# Shaping a helical minibinder against Cmr5

The starting design is a 71-residue minibinder that lays two helices across a largely helical face of Cmr5, a type III-B CRISPR module-associated protein from Myxococcus.

Target sequence: MKPQQKLTRDQSRAAFAYRCVDNVSKELQDDYRIRVNSLGSAVLRDGLAAALVFLHRDSTDKAAKLLLDQLSDSKELGLGSGGKVSLIPDVFVLEPSEYMRVTREVLALAVWLRRAVSATFVLEKKKGNADVANAP

Starting binder sequence: SSLSREARWEKIEELWEKLKKPLKKFLKKVDKAKAKGEDEGEIATKYDKAASELIAENGALFRELNRLILA

A model of the two together, with the target as the first chain:
């Protein structure tokens, strides 16, 4: 993969989001959708650090773990560069300007992840109210 | 907001600076848990507890920081 033209940030987010969603097993799709849908609102309500801590709280939540691992792979977030273990310690050592940037980037990625889930997880498209309620 | 952009940025830096010592303690706990050969489930439980306590003890700072960032 070697593009000669520069992708916009939105194009990069979209490509990343669709890759993430394509890797979600059928068994996890419903839970993953819930975690993706909750991520943006949790960051807006409680802040980035708290949102990530709460997403990580249940070690048996395979969908939450997958989402956290995928966010750790994002080059745009720039987290996990020194560690493969957890997004959360990398967030806590950011300088203030980077914490602000990462907060906004996670919110932007959450939008694209929600869109990719909607386009890829076909089974729930006929429930008319859910998509409107989650995507203002 | 009631603050100028410069005053808001200064407050953001001040709040983040206050969080550095608690964050250092959290990271030391995480590093110790990883260095032990404990079961993955036990490590995850200790991590979750330490992270939850950090947020609970410093939640007001994190919430105010978020308000300033997103305003």
């Amino acid at each position: 993969m070697k593009p000669q033209q520069k992708l916009t940030r939105d194009q990069s987010r979209a490509a990343f989001a669709y890759r993430c969603v394509d890797n979600v097993s059928k068994e996890l799709q419903d839970d993953y959708r819930i975690r993706v849908n909750s991520l943006g609102s949790a960051v807006l309500r409680d802040g980035l650090a708290a949102a990530l801590v709460f997403l990580h709280r249940d070690s048996t939540d395979k969908a939450a773990k997958l989402l956290l691992d995928q966010l750790s792979d994002s080059k745009e977030l720039g987290l996990g560069s020194g560690g493969k273990v957890s997004l959360i310690p990398d967030v806590f050592v950011l300088e203030p300007s980077e914490y602000m940037r990462v907060t906004r980037e996670v919110l932007a990625l959450a939008v694209w992840l929600r869109r990719a889930v909607s386009a890829t997880f076909v089974l729930e498209k006929k429930k008319g109210n859910a998509d409107v309620a989650n995507a203002p | 907001s009631s603050l100028s952009r410069e005053a808001r940025w200064e407050k953001i830096e001040e709040l983040w600076e206050k969080l550095k010592k608690p964050l250092k303690k959290f990271l030391k706990k995480v590093d110790k848990a990883k260095a032990k050969g404990e079961d993955e489930g036990e490590i995850a439980t200790k991590y979750d507890k330490a992270a939850s306590e950090l947020i609970a003890e410093n939640g007001a700072l994190f919430r105010e920081l978020n308000r300033l960032i997103l305003a």

All structures and outcomes here come from computational prediction, with nothing measured at the bench.

On the binder's first helix, Trp9 and Trp16 sit around target Pro96, while Leu23, Phe26 and Leu27 cover the patch around target Pro89 and Phe92. On the second helix, Ile55 rests against target Ala50 and Val53, and Asn66 hydrogen bonds to the backbone of target Val43 and Leu44. Binder Leu65 and Ile69 both lean on target Tyr99.

## 1. Gly59Ile

Gly59Ile is predicted to strengthen binding greatly. The glycine has no steady contact with the target, whereas isoleucine reaches target Asp46, and binder Ile55 now also meets target Phe54. Replacing a mid-helix glycine probably steadies the helix as well as adding surface. This becomes the best design so far.

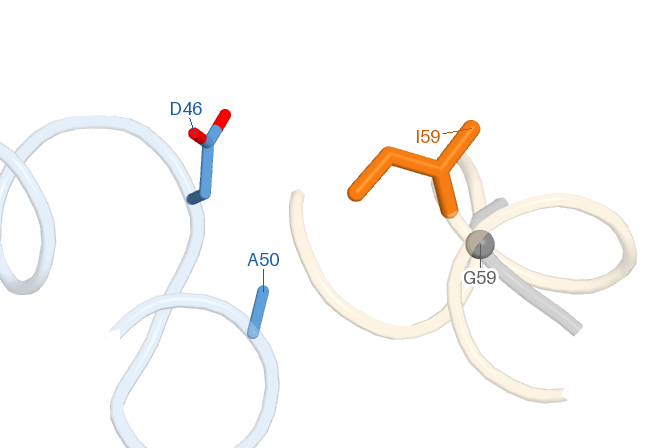
Gly59Ile beside target Asp46 and Ala50, with the old residue gray, the new one orange and the target's residues blue. These views use one predicted model apiece and draw its polar contacts as dashes; some don't hold up in repeat predictions, and the text doesn't count them.

## 2. Ile55Leu

Ile55Leu underperforms badly in silico and is dropped. The isoleucine nestles among target Ala49, Ala50, Val53 and Phe54, but with leucine the binder cannot be placed reliably. Since the two side chains are isomers, the site seems to care about where the chain branches.

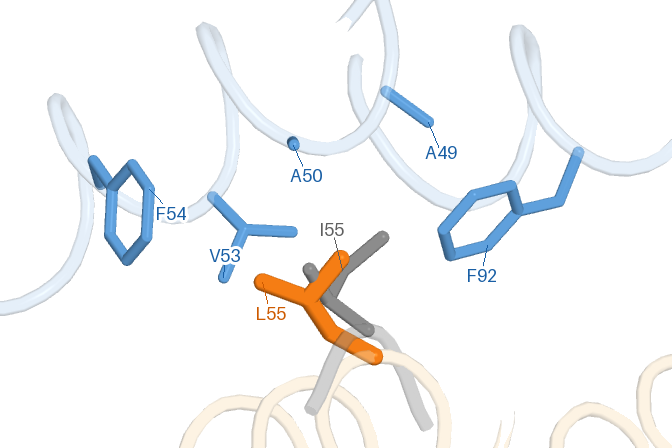
Ile55Leu with target Ala49, Ala50, Val53, Phe54 and Phe92.

## 3. Leu27Met + Leu54Met + Asn66Phe

Together, Leu27Met + Leu54Met + Asn66Phe are predicted to be severely damaging and are discarded. No dependable complex emerges, so only the old contacts offer clues. Binder Leu27 lies against target Pro89 and Val93, and binder Leu54 against target Phe92. A phenylalanine side chain cannot make Asn66's hydrogen bonds to the target backbone, which makes it a likely culprit, although the methionines may share the blame.

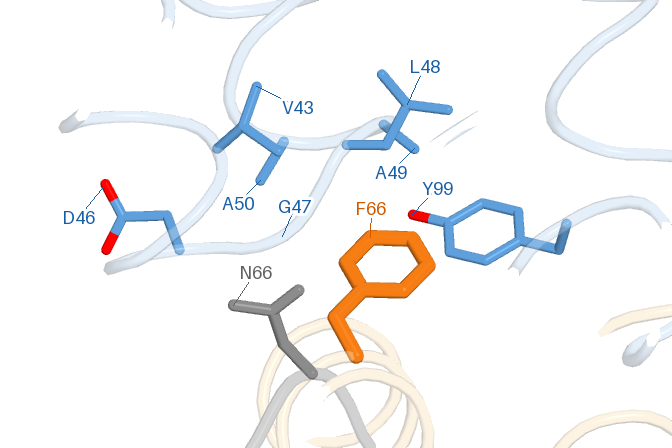
Asn66Phe with target residues including Val43, Gly47 and Tyr99.

## 4. Phe26Tyr + Asp48Asn + Leu61Lys

The combination Phe26Tyr + Asp48Asn + Leu61Lys outperforms the best design so far in silico, and all three mutations are kept. Binder Tyr26 stays on target Phe92, and position 61 has no steady target contact before or after. The visible change is at 48, where aspartate's hydrogen bond to target His56 gives way to packing and backbone hydrogen bonds with target His56 and Arg57. An amide can donate to backbone carbonyls as a carboxylate cannot, which may explain the gain, though this step does not isolate it.

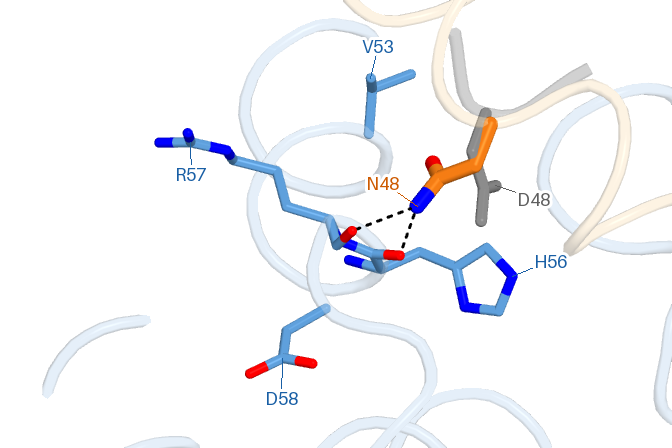
Asp48Asn alongside target Val53, His56, Arg57 and Asp58.

## 5. Trp16Tyr + Leu54Glu + Asn66Asp

Trp16Tyr + Leu54Glu + Asn66Asp is predicted to weaken binding sharply and is set aside. The binder's placement becomes uncertain, and each mutation is suspect. Tyrosine offers a smaller ring to target Pro96 and Tyr99, glutamate brings charge to target Phe92, and aspartate removes the donor facing the backbone of target Val43 and Leu44.

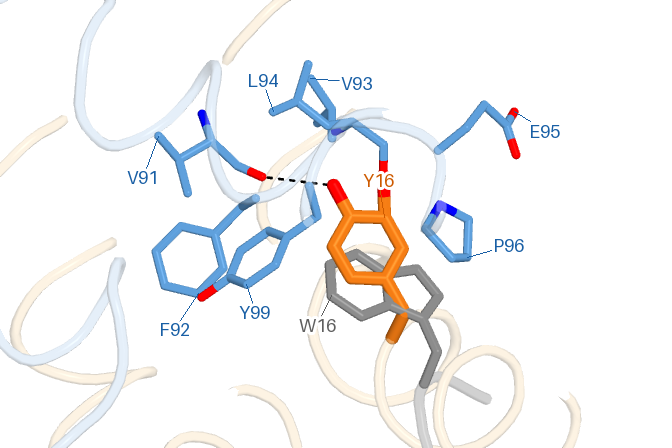
Trp16Tyr near target Phe92, Leu94, Pro96 and Tyr99.

## 6. Ser52Met

Ser52Met is predicted to be tolerated, with essentially no change, so serine stays. The serine only grazes target Val53, while methionine lies against both target Val53 and Arg57. The added contact brings no evident benefit, perhaps because ordering a flexible side chain has its own cost.

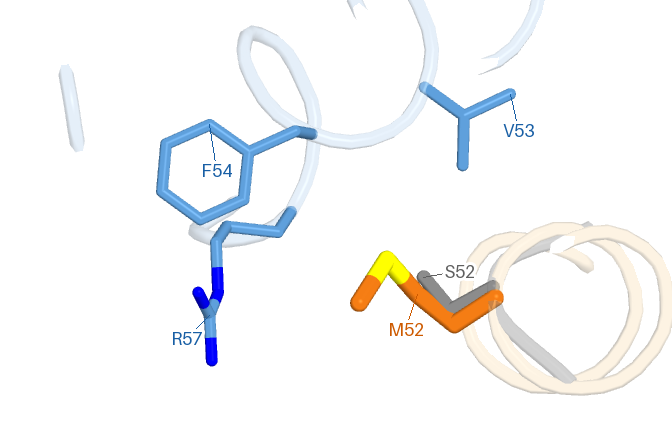
Ser52Met next to target Val53, Phe54 and Arg57.

## 7. Trp16Gln + Phe62Val + Arg63Lys

With Trp16Gln + Phe62Val + Arg63Lys, the design underperforms heavily in silico and is not kept. The mutations remove aromatic rings from target Pro96 and Tyr99 and from target Ala49, and they shorten the salt-bridge partner of target Asp46. Lost packing is a plausible cause, but there is no trustworthy model of the complex to inspect.

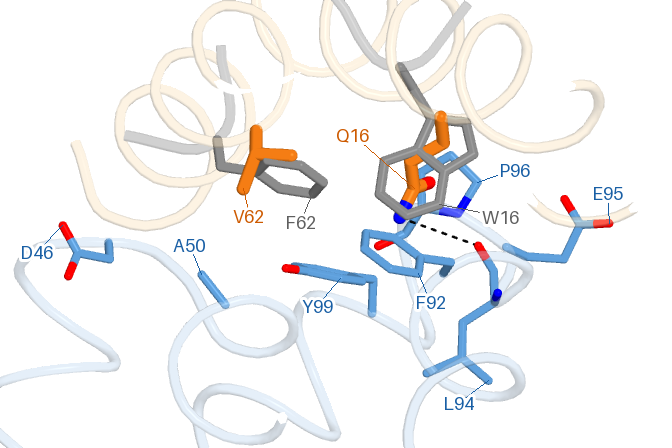
Trp16Gln and Phe62Val with target residues including Asp46, Phe92, Pro96 and Tyr99.

## 8. Trp9Phe + Ser52Tyr + Ala71Met

Trp9Phe + Ser52Tyr + Ala71Met is predicted to be advantageous and gives the new best design so far. Binder Phe9 holds on to target Ser97 and Met100 while giving up target Pro96, and binder Ile12 joins it on that methionine. Tyr52 packs against target Phe54 and Arg57, both good partners for a flat ring, and binder Ile59 now reaches that phenylalanine too. Position 71 remains off the interface. The tyrosine is an attractive explanation, but the credit belongs to the set.

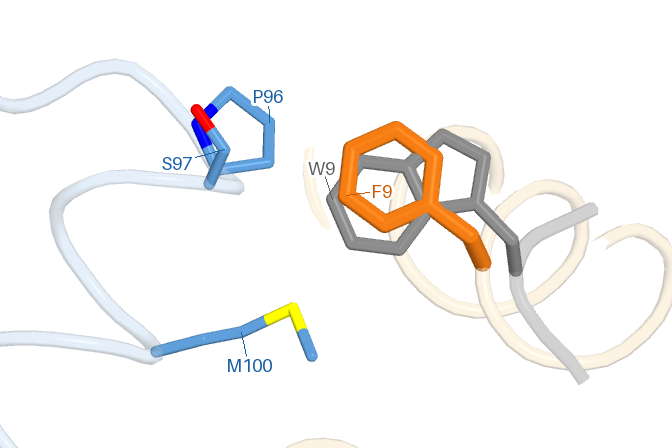
Trp9Phe beside target Pro96, Ser97 and Met100.

## 9. Glu13Gln + Tyr47Glu + Tyr52Met

The set Glu13Gln + Tyr47Glu + Tyr52Met is predicted to weaken binding and is dropped. Position 13 loses target Pro96, while neither residue at 47 makes steady contact. Met52 keeps the tyrosine's partners and adds target Val53. Farther off, binder Tyr26 and Leu27 lose some of their packing, so the cost may lie in how the first helix sits.

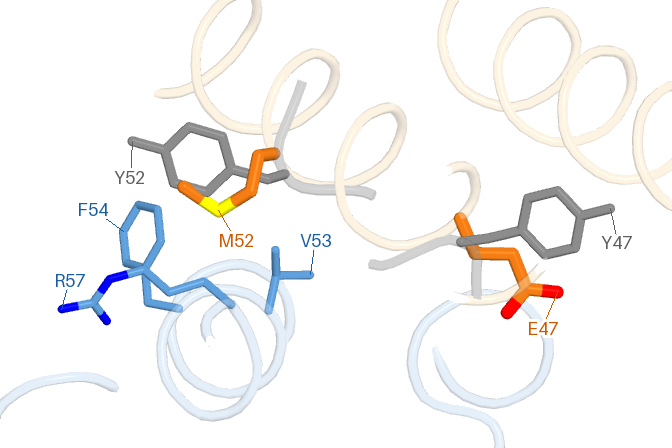
Tyr52Met and Tyr47Glu, shown with target Val53, Phe54 and Arg57.

## 10. Ile55Leu

In this newer background, Ile55Leu is again predicted to be highly damaging, and isoleucine stays. This time there is a complex to examine. Leucine retains target Ala49, Ala50, Val53 and Phe92 but loses Phe54. Binder Tyr52 also leaves target Phe54 and Arg57, and binder Asn48 loses its hydrogen bond to that arginine's backbone. Moving one methyl group appears to unsettle the neighbouring helical turns.

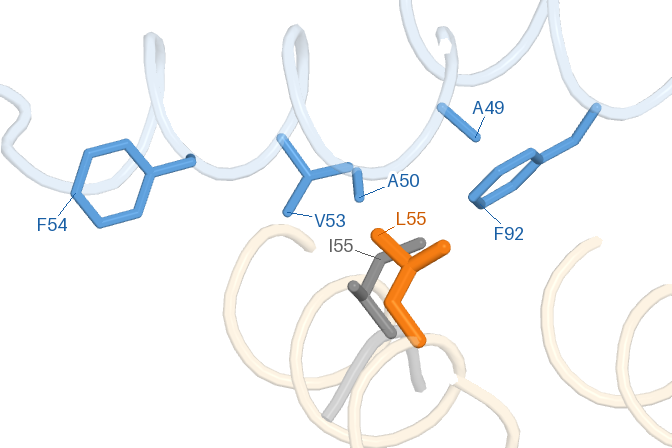
Ile55Leu among target Ala49, Ala50, Val53, Phe54 and Phe92.

## 11. Tyr47Glu

On its own, Tyr47Glu underperforms in silico and is not adopted. The tyrosine has no steady target contact and glutamate merely brushes target Ser86, so local contacts explain little. The effect may be indirect: binder Leu27 loses target Phe92, binder Val30 loses target Pro89, and binder Thr45 no longer hydrogen bonds to target His56.

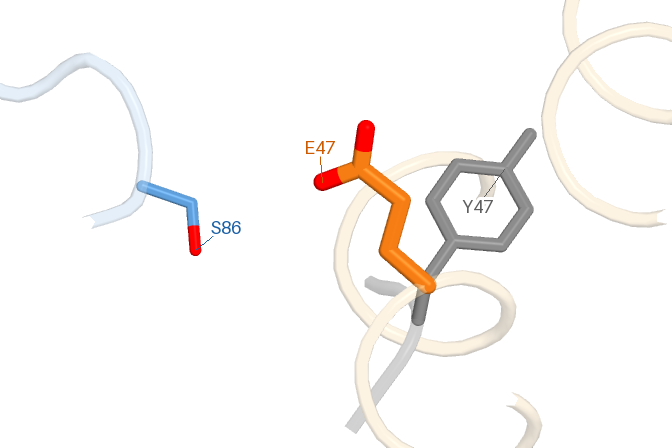
Tyr47Glu with target Ser86.

## 12. Glu13Gln + Asp39Ser + Tyr47Glu

Glu13Gln + Asp39Ser + Tyr47Glu is predicted to be damaging, leaving the best design so far unchanged. Position 13 again lets go of target Pro96, while positions 39 and 47 make no steady target contact. Binder Leu27, Val30 and Thr45 suffer the same losses as in step 11, suggesting that Tyr47Glu could account for much of the result.

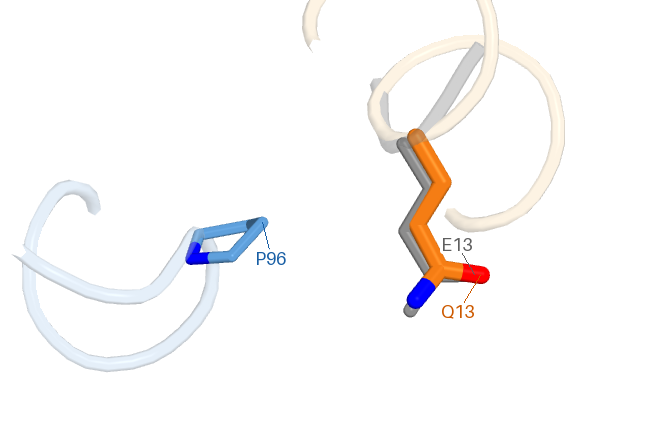
Glu13Gln with target Pro96.

## 13. Glu40Lys + Ile55Leu + Ile69Val

The design carrying Glu40Lys + Ile55Leu + Ile69Val underperforms in silico and is discarded. Where Glu40 only skims a target loop, Lys40 hydrogen bonds to its backbone at Ser81 and Ser86. Binder Val69 keeps target Tyr99 and Met100 and adds Thr103. Binder Leu55, however, misses target Phe54 and Phe92. The setback is smaller than with Ile55Leu alone, so the other mutations may partly compensate.

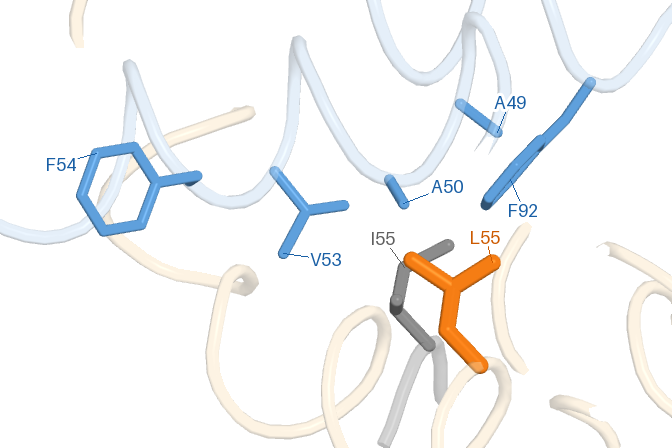
Ile55Leu and the surrounding target Ala49, Ala50, Val53, Phe54 and Phe92.

## 14. Leu27Ile + Ile59Thr + Ile69Leu

Leu27Ile + Ile59Thr + Ile69Leu is predicted to weaken binding greatly and goes no further. Positions 27 and 69 keep their target partners, but the smaller, more polar Thr59 loses target Phe54. Read alongside step 1, this points toward position 59, although an altered fit at the other two cannot be excluded.

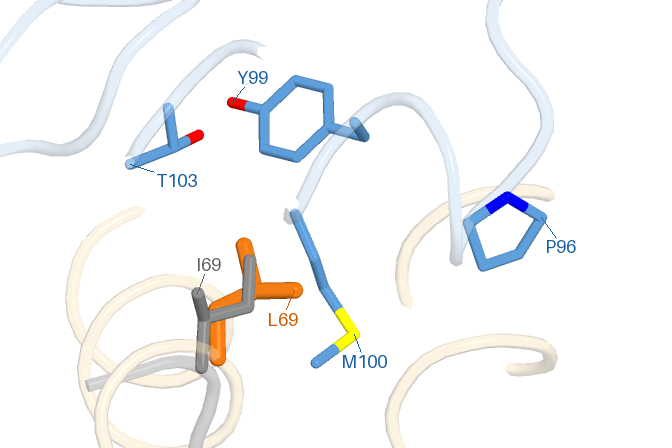
Ile69Leu near target Pro96, Tyr99, Met100 and Thr103.

## 15. Lys36Ser + Glu40Lys + Tyr52Met

Combining Lys36Ser + Glu40Lys + Tyr52Met is predicted to be damaging, so none is retained. Position 36 stays clear of the target, Lys40 gains a salt bridge to target Asp90, and Met52 covers target Val53, Phe54 and Arg57. Meanwhile binder Tyr26, Leu27 and Ile59 lose target Pro89, Phe92 and Phe54, respectively. The new charge pair apparently cannot make up for that packing.

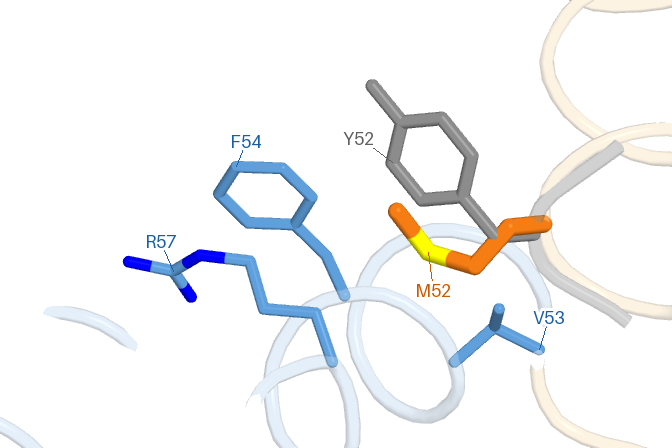
Tyr52Met beside target Val53, Phe54 and Arg57.

## 16. Leu65His

Leu65His underperforms in silico, and leucine remains. Both residues touch target Tyr99, but the first helix's contacts shift: binder Trp16 trades target Pro96 for Phe92, and binder Ile12 leaves target Met100. A polar ring probably suits this hydrophobic spot less well than leucine does.

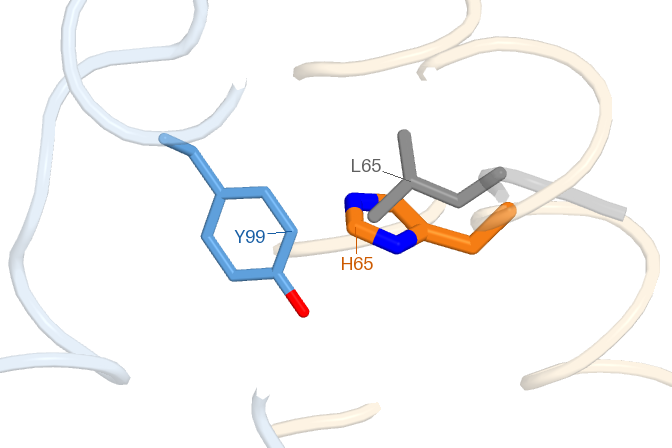
Leu65His with target Tyr99.

## 17. Thr45Ile + Leu65Phe + Leu70Val

Thr45Ile + Leu65Phe + Leu70Val is predicted to be very damaging and is rejected. No convincing bound arrangement is found. Isoleucine lacks the hydroxyl that Thr45 can offer target His56, phenylalanine may crowd target Tyr99, and valine may fall short of target Leu44. Their separate effects are unresolved.

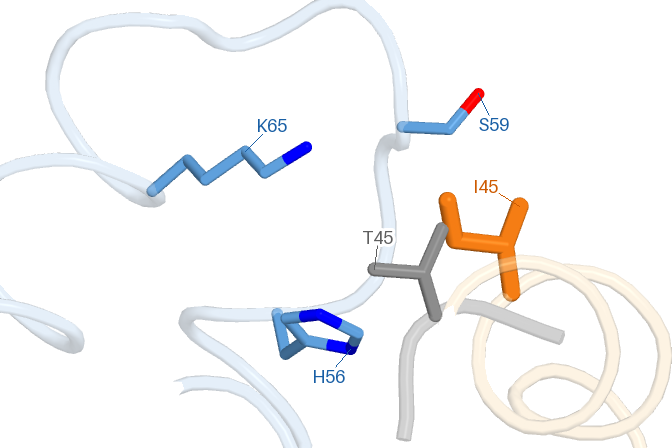
Thr45Ile near target His56, Ser59 and Lys65.

## The resulting design

The best design overall comes from step 8 and far outperforms the start in silico. It carries Trp9Phe + Phe26Tyr + Asp48Asn + Ser52Tyr + Gly59Ile + Leu61Lys + Ala71Met.

Final binder sequence: SSLSREARFEKIEELWEKLKKPLKKYLKKVDKAKAKGEDEGEIATKYNKAAYELIAENIAKFRELNRLILM

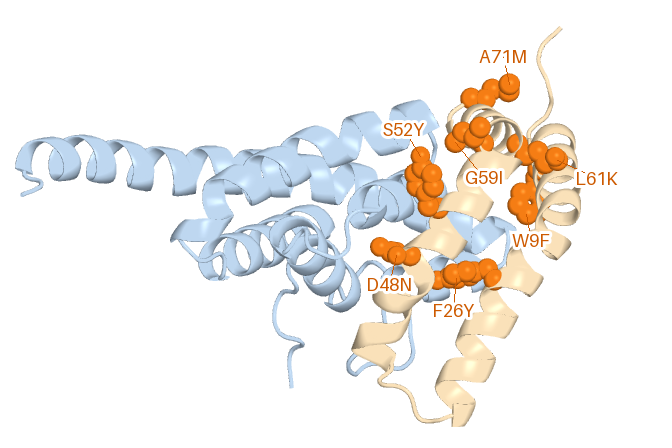
The whole final complex, with the target pale blue, the binder pale orange and side chains that differ from the start as orange spheres.

## What Cmr5 wants from a binder

The predictions favor closely fitted hydrophobic side chains over target Ala49, Ala50, Val53 and Phe54. The firmest evidence is for isoleucine at binder positions 55 and 59, each tested by a single mutation. Tyrosine at 52 extends that patch toward target Arg57, though its benefit appears only in combination. Binder Leu23, Tyr26, Leu27 and Leu54 cover a second patch around target Phe92. A third, formed by target Pro96, Tyr99 and Met100, takes aromatic rings at binder positions 9 and 16 and aliphatic chains at 65 and 69.

Among polar contacts, the favored designs have asparagine at 48 and 66 to hydrogen bond with the target backbone, threonine at 45 for target His56, and arginine at 63 for target Asp46. These preferences rest on grouped mutations and are less certain.

The predictions argue against leucine at 55, histidine at 65 and glutamate at 47, even though that last position scarcely meets the target in the final design. Sets that shrink Trp16 or replace Leu54 and Asn66 also fare very poorly. Overall, they favor preserving the packing around target Phe54 and Phe92 over adding contacts at the rim.